The starting design was a 92-residue minibinder, modelled against an Ig-like domain-containing protein from Nocardioides. Its structures and the binding changes below are computational predictions, not experimental observations.

Target: MTSLRLAPLLASVVLLAPTSHVAAPAAAASPAGERAVAHAGPDSDGDGLPDDGDGCPTVASSNPTGCPSASRRVSLTWLKGERRLQARVTSPVKACSARAKITLWRERADRDEKVVASIASHDGRRRFAGRGGARYHVTVSLAYSSGVAECGAATSRTVRVPR

Starting design: QAELERELRRRLGPEQLRELKRFIRQRARRDPYGDDDDDDNDKEWLRLVIKRILHQSGSSLPPETIERIVRLAKELMKYYRREFRRRRRRRQ

Predicted starting complex, target first:
């Protein structure tokens, strides 16, 4: 199996100038049997991934998906009047905050315990019940938003629920 | 973990497996509290990683084989996440 190989990064360089007329037998186009390797497709954003293997074909990225990274933050606060924990996810990329999956963890001396995972609202918020005296934090996991971004992971500060 | 690596080694070359492990380990380190139950998100990412590895090595595999590799890689990712969570607790 031939590597993608045949196409030095490079290769795109110029189709234009090099006079395709130099279609010397060694032409990278590999006509006769183009060594028909998986990388024969176009690479529209020049990141070394063919478009058919690139989640974001028009955006250059070194991420494995081919999509750019987008950061997230998540906060957790105790709403005294409602006696509920409220998480809020924010991001410069709306697809990374809206309806983000938020996991609530209860902190224990020797481990964190997953309590529940829930989908945030379109504005990135979600409320949870909390046990009096317990300590919690929330996380959002690395998430791939297809065609848009690799959304970053984030962890909130610890919040203690009052007794 | 050794069982998962043996299964992966039966389907991937040694260099391909080394690269897959590198990507999985990096993701688990960046996100040790990732939700292991969120299969669709992790598996979609893994499919892209695996396709990239195959493309860069000039290989191709049937779709059903790719899906099996994805499932095994997901289990290996869960193992690495547990390891990194344990390390973080020791630092506290």
């Amino acid at each position: 199996m031939t590597s993608l190989r045949l196409a030095p990064l490079l290769a795109s360089v110029v189709l234009l100038a090099p006079t395709s007329h130099v279609a010397a037998p060694a032409a990278a186009a590999s006509p006769a049997g183009e060594r028909a390797v998986a990388h024969a497709g176009p690479d529209s954003d020049g990141d070394g991934l063919p478009d058919d293997g690139d989640g974001c074909p028009t955006v250059a990225s070194s991420n494995p998906t081919g999509c750019p990274s987008a950061s997230r933050r998540v906060s957790l606060t105790w709403l005294k009047g409602e006696r509920r924990l409220q998480a809020r996810v924010t991001s410069p990329v709306k697809a990374c905050s809206a309806r983000a999956k938020i996991t609530l963890w209860r902190e224990r001396a020797d481990r964190d315990e997953k309590v529940v995972a829930s989908i945030a609202s379109h504005d990135g918020r979600r409320r949870f019940a909390g046990r009096g005296g317990a300590r919690y934090h929330v996380t959002v996991s690395l998430a791939y938003s297809s065609g848009v971004a690799e959304c970053g992971a984030a962890t909130s500060r610890t919040v203690r629920v009052p007794r | 973990q050794a069982e998962l690596e043996r299964e992966l080694r039966r389907r991937l070359g040694p260099e391909q497996l080394r690269e897959l492990k590198r990507f999985i380990r990096q993701r688990a380190r960046r996100d040790p509290y990732g939700d292991d139950d969120d299969d669709d998100n992790d598996k979609e990412w893994l499919r892209l990683v695996i396709k990239r590895i195959l493309h860069q090595s000039g290989s191709s595999l049937p779709p059903e084989t790719i899906e099996r590799i994805v499932r095994l890689a997901k289990e290996l990712m869960k193992y690495y996440r547990r390891e990194f969570r344990r390390r973080r607790r020791r630092r506290q």

The binder sat on the target with its second and third helices and the acidic loop between them. Binder Arg27, Arg30, Asp31 and Asn41 gathered around target Leu142, while binder Asp35 and Asp37 formed salt bridges with target lysines. The third helix lay across target Pro64, Thr65 and Tyr144.

## Variant 1: D31Q, R52V, G58S

Binder Asp31 had hydrogen-bonded to the backbone of target Leu142, and binder Arg52 to that of target Asn63; Gly58 had no lasting contact. With these mutations, the binder was predicted to hold the target far less firmly. It found no reliable pose, perhaps because two backbone anchors were disturbed together.

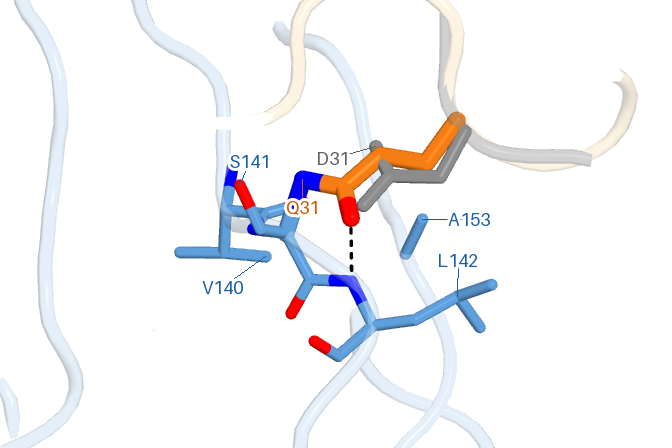
D31Q beside target Ser141, Leu142 and Ala153, with the old side chain gray, the new one orange and the target blue. Here and below, any dashes link polar atoms that lie close in one sampled model; only those that persist from model to model count as bonds in the text.

## Variant 2: D31E, R52Q

The same two backbone-bonding residues were replaced, both with polar side chains. Binding was evaluated for the pair, which hurt it in the model. The pose was uncertain. Glutamate keeps aspartate's charge but is longer, and glutamine lacks arginine's reach, so either may have missed its partner.

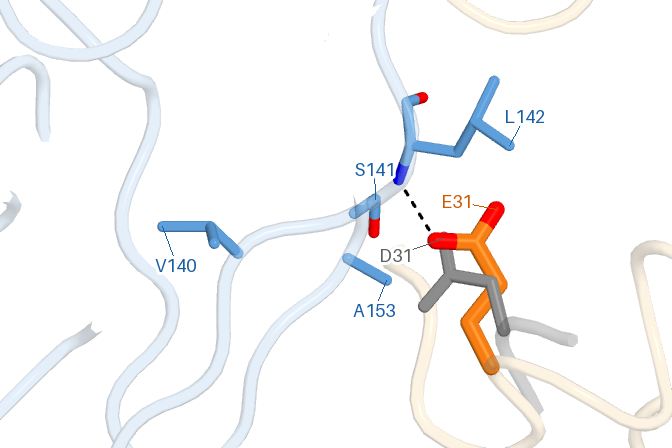
D31E near target Ser141, Leu142 and Ala153.

## Variant 3: D35G, R89Q

Binder Asp35 had formed salt bridges with target Lys101 and Lys114 and a backbone hydrogen bond to target Ser141. Arg89, in the fourth helix, had no steady partner. The bottom line was improved predicted binding, and this became the working design.

Gly35 only grazed target Ser141, and Gln89 brushed target Asp110 and Arg111. The pose shifted: binder Asp37 gained a backbone hydrogen bond to target Lys101, and binder Asn41 packed on target Tyr144. Glycine's flexibility may have let the loop settle, outweighing the lost salt bridges, though neither mutation was tested alone.

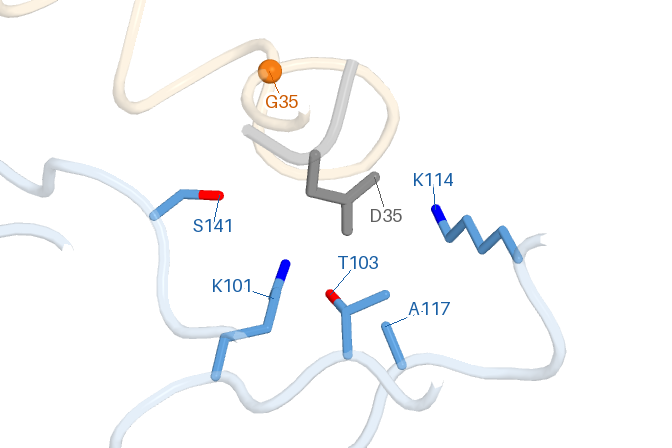
D35G among target Lys101, Lys114 and Ser141.

## Variant 4: R30K, D31E

Binder Arg30 and Asp31 had both rested against target Leu142. With these charge-preserving mutations, the modelled binder held the target much less firmly. No dependable pose emerged, suggesting that charge alone was not enough here.

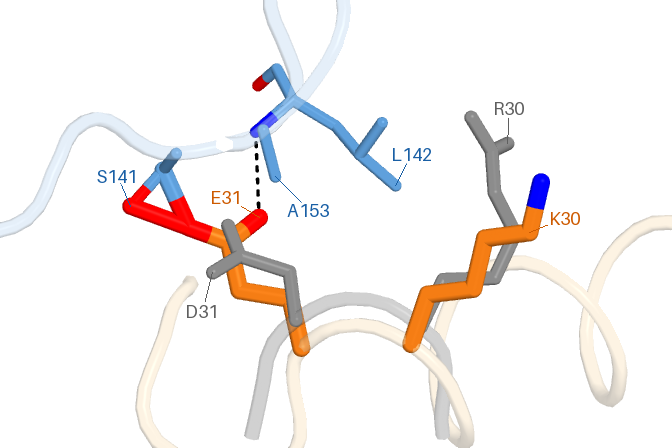
R30K and D31E by target Ser141, Leu142 and Ala153.

## Variant 5: R27I, D31A, H55F

Binder Arg27 and Asp31 had each hydrogen-bonded to the backbone of target Leu142, and binder His55 had touched target Pro50. Binding was evaluated for this trio, which badly hurt the prediction. The binder could not be placed with confidence. Isoleucine and alanine side chains cannot hydrogen-bond, a plausible cause.

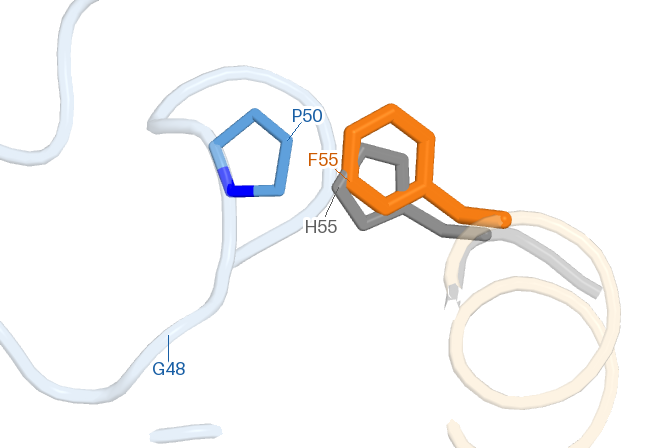
H55F near target Gly48 and Pro50, with the variant laid onto the earlier design's pose.

## Variant 6: W45Y, L48A, Q56R

In the binder's third helix, Trp45 had packed on target Pro64 and Thr65, and Leu48 on target Thr65 and Tyr144; Gln56 had no regular contact. The upshot was better computed binding, and the mutations joined the working design.

Tyr45 and Ala48 both met target Thr65 and Tyr144, while Arg56 stayed free. In the shifted pose, binder Val49, Arg52 and His55 gained target Thr65, Gly66 and Gly53, respectively. Binder Asn41 stopped packing on target Tyr144, and binder Arg52 on target Pro64. Smaller side chains may have let the helix seat closer, but no single mutation can be credited.

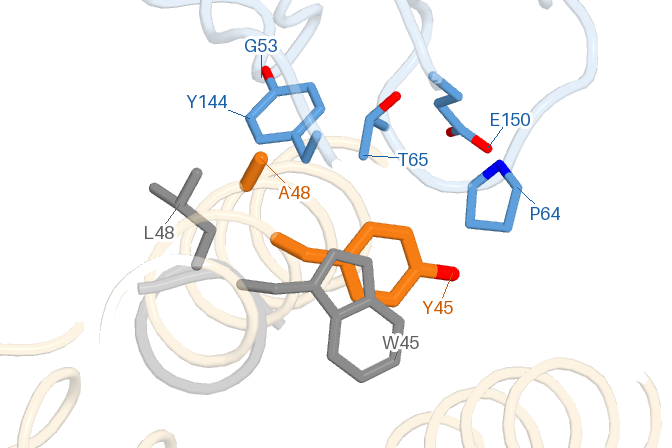
W45Y and L48A against target Pro64, Thr65 and Tyr144.

## Variant 7: R30W, D31V, V49W

Binder Arg30 and Asp31 had flanked target Leu142, and binder Val49 had lain on target Pro64 and Thr65. With these mutations, the predicted hold was far weaker. The pose was unresolved. Valine could not supply Asp31's hydrogen bond, and the tryptophans may have crowded the interface.

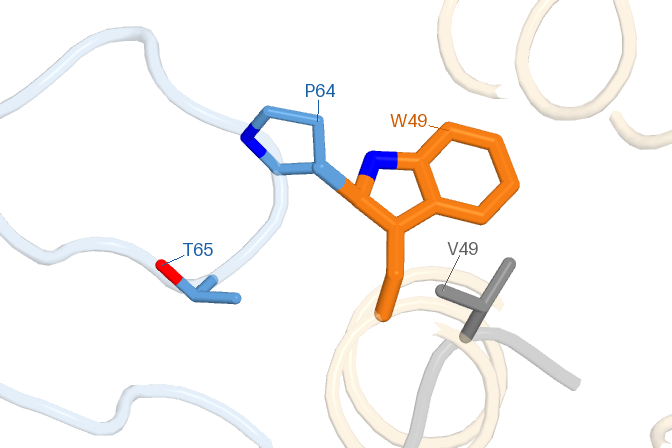
V49W beside target Pro64 and Thr65.

## Variant 8: D31I, N41W, Y45L

Binder Asp31 and Asn41 had bonded to the target backbone at Leu142 and Tyr144, respectively, while binder Tyr45 had covered target Thr65 and Tyr144. When binding was computed, the set hurt it greatly. No convincing pose remained, possibly because greasy side chains had replaced two small polar anchors.

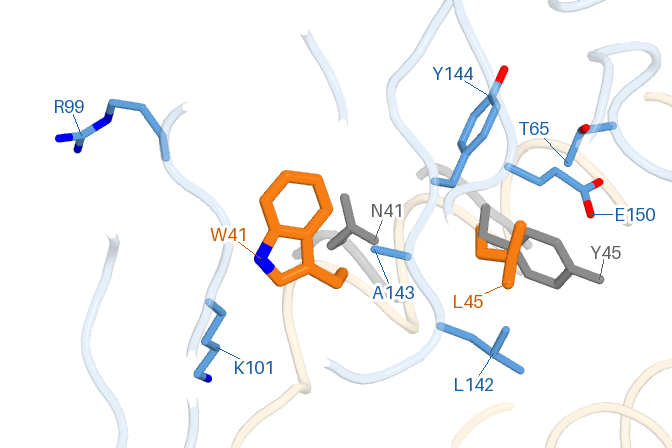
N41W and Y45L around target Thr65, Ala143 and Tyr144.

## Variant 9: R30H, S59Q

Binder Arg30 had packed on target Leu142; Ser59, in a loop, had no consistent partner. The net result was poorer predicted binding. His30 only skimmed the leucine, Gln59 stayed unengaged, and binder His55 lost target Gly53. Arginine's long aliphatic stem probably covers leucine better than a short imidazole side chain does.

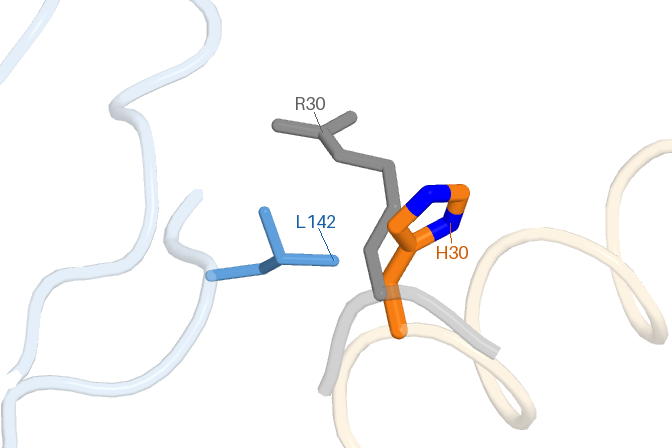
R30H next to target Leu142.

## Variant 10: D31Y, D38N, A48G

Binder Asp31 had sat on target Ser141 and Leu142, binder Asp38 had grazed target Lys101, and binder Ala48 had met target Thr65 and Tyr144. With these mutations, the binder was expected to grip far less firmly. Its placement was unreliable. Tyrosine may be too large for Asp31's niche, and glycine tends to loosen helices.

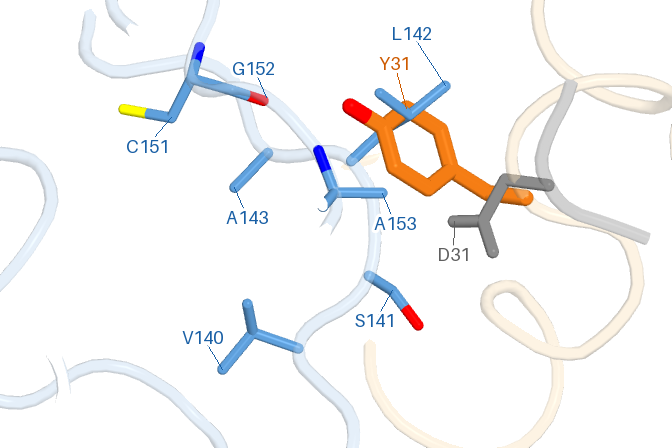
D31Y near target Ser141, Leu142 and Ala153, with the variant overlaid on the earlier design's pose.

## Variant 11: G34T, N41Y

Binder Gly34 had lightly touched target Ser141, while binder Asn41 had packed on target Ala143 and bonded to the backbone of target Tyr144. Binding was modelled for the pair, which hurt it severely. No trustworthy pose was found. Tyrosine probably could not reproduce asparagine's short-range bond, and threonine may have restricted the loop.

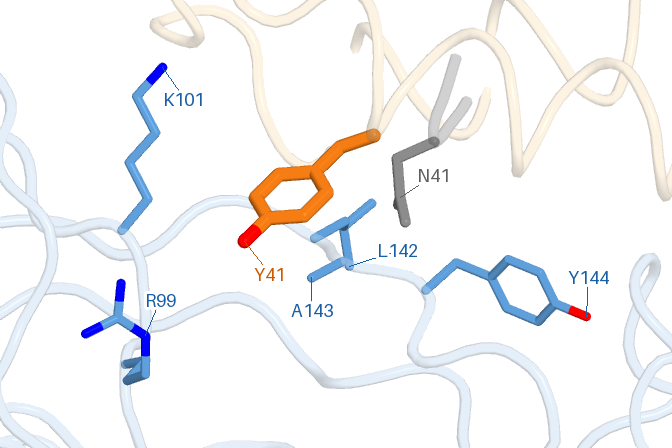
N41Y by target Leu142, Ala143 and Tyr144.

## Variant 12: F23K, R27M, D38N

Binder Phe23 had lain on target Pro64, binder Arg27 had bonded to target Leu142's backbone, and binder Asp38 had brushed target Lys101. The bottom line was much poorer predicted binding. The pose was in doubt, perhaps through losing both the aromatic ring against proline and arginine's hydrogen bond.

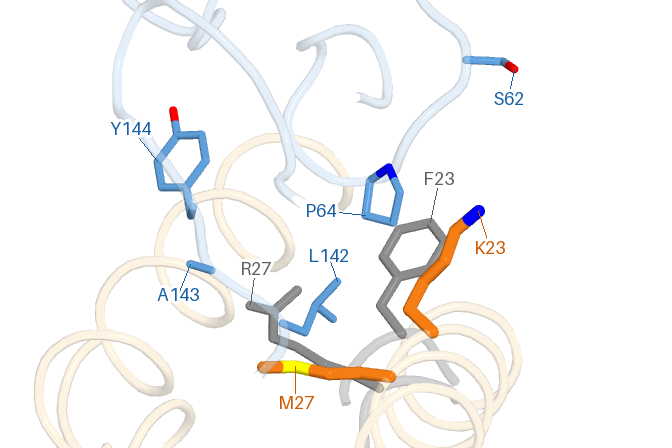
F23K and R27M near target Pro64 and Leu142.

## Variant 13: D31N, G34D, N41D

Binder Asp31 and Asn41 had gripped the target backbone, with binder Gly34 just reaching target Ser141. With these mutations, the computed hold was far looser. No clear pose resulted. Swapping aspartate and asparagine preserves size but alters hydrogen-bond donors and acceptors, which may matter against backbone; Asp34 also added charge to an already acidic loop.

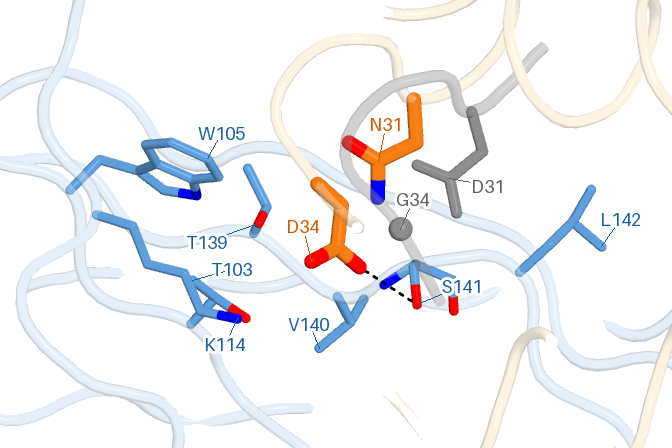
D31N and G34D near target Lys114, Ser141 and Leu142.

## Variant 14: V49Y, R52M, H55N

Binder Val49 had packed on target Pro64 and Thr65. Binder Arg52 had bonded to the backbone of target Ser61, Asn63 and Pro64, and binder His55 to that of target Asp52. Binding was evaluated for the three mutations, which sharply lowered the prediction.

None of the new residues kept a steady contact. The binder shifted, its Asp31 and Tyr33 gaining hydrogen bonds to target Ser141 and Asp112, but its Asp37 and Asn41 losing their hydrogen bonds to target Lys101 and Tyr144. Methionine cannot replace arginine's several donors, which likely helped unseat the helix.

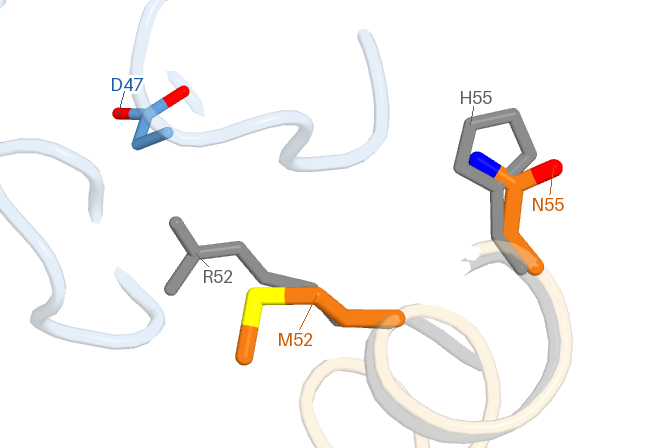
R52M and H55N with target Asp47, the old binder laid onto the new pose.

## Variant 15: Y33M, D42Q

Binder Tyr33 had made only glancing contact with target Trp105 and Ser141; Asp42, in the third helix, had no stable contact. The outcome was improved predicted binding, and both mutations entered the working design. The pose shifted, and Met33 packed on target Trp105 while Gln42 stayed free. Flexible methionine may fit the indole ring better, although an indirect effect of Gln42 cannot be excluded.

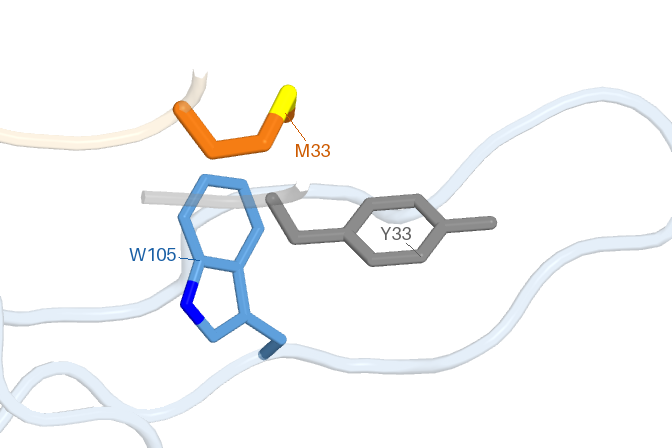
Y33M against target Trp105.

## Variant 16: H55V, S57A

Binder His55 had rested on target Leu49 and Pro50, and Ser57 had no persistent partner. With these mutations, the binder was predicted to hold about as firmly, so the working design stayed unchanged. Val55 packed on target Gly53, Ala57 remained free, and binder Arg52 lost its bond to target Pro64's backbone. The gains and losses may have cancelled.

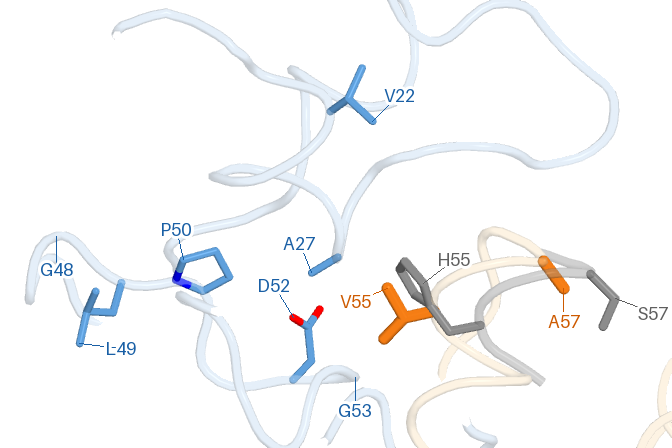
H55V and S57A near target Leu49, Pro50 and Gly53.

## What the target wants

The best design was variant 15, carrying Y33M, D35G, D42Q, W45Y, L48A, Q56R and R89Q. Its predicted binding was far better than the start's, with a confidently modelled interface.

Final design: QAELERELRRRLGPEQLRELKRFIRQRARRDPMGGDDDDDNQKEYLRAVIKRILHRSGSSLPPETIERIVRLAKELMKYYRREFRRRRQRRQ

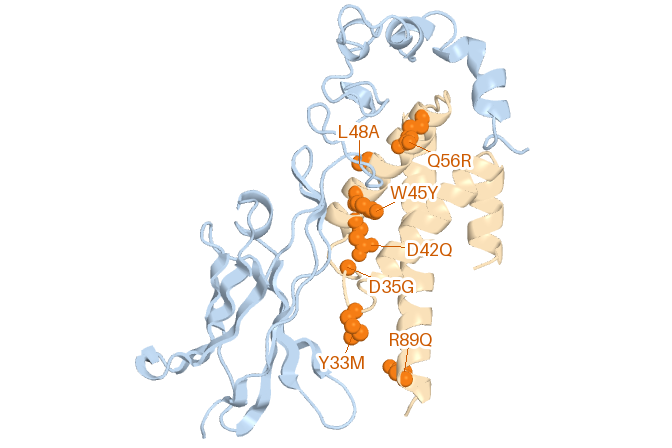
The final complex, with the target pale blue, the binder pale orange and side chains differing from the start as orange spheres.

The predictions favored precise hydrogen bonds to the target's exposed backbone: short polar Asp31 at target Leu142, Asn41 at target Tyr144, and long, donor-rich Arg52 at target Ser61, Asn63 and Pro64. Every variant replacing one of these fared worse, though always alongside other mutations.

Around those anchors, the predictions favored aromatic Phe23 on target Pro64, the stems of Arg27 and Arg30 on target Leu142, and flexible Met33 on target Trp105. Tyr45 with small Ala48 suited target Thr65 and Tyr144, and compact Val49 suited target Pro64 and Thr65. In the binder's loop, Gly35 accompanied a gain while Asp37 kept a salt bridge to target Lys114. The predictions argued against bulky aromatics at binder positions 31, 41 and 49, and against even conservative substitutions at the anchors.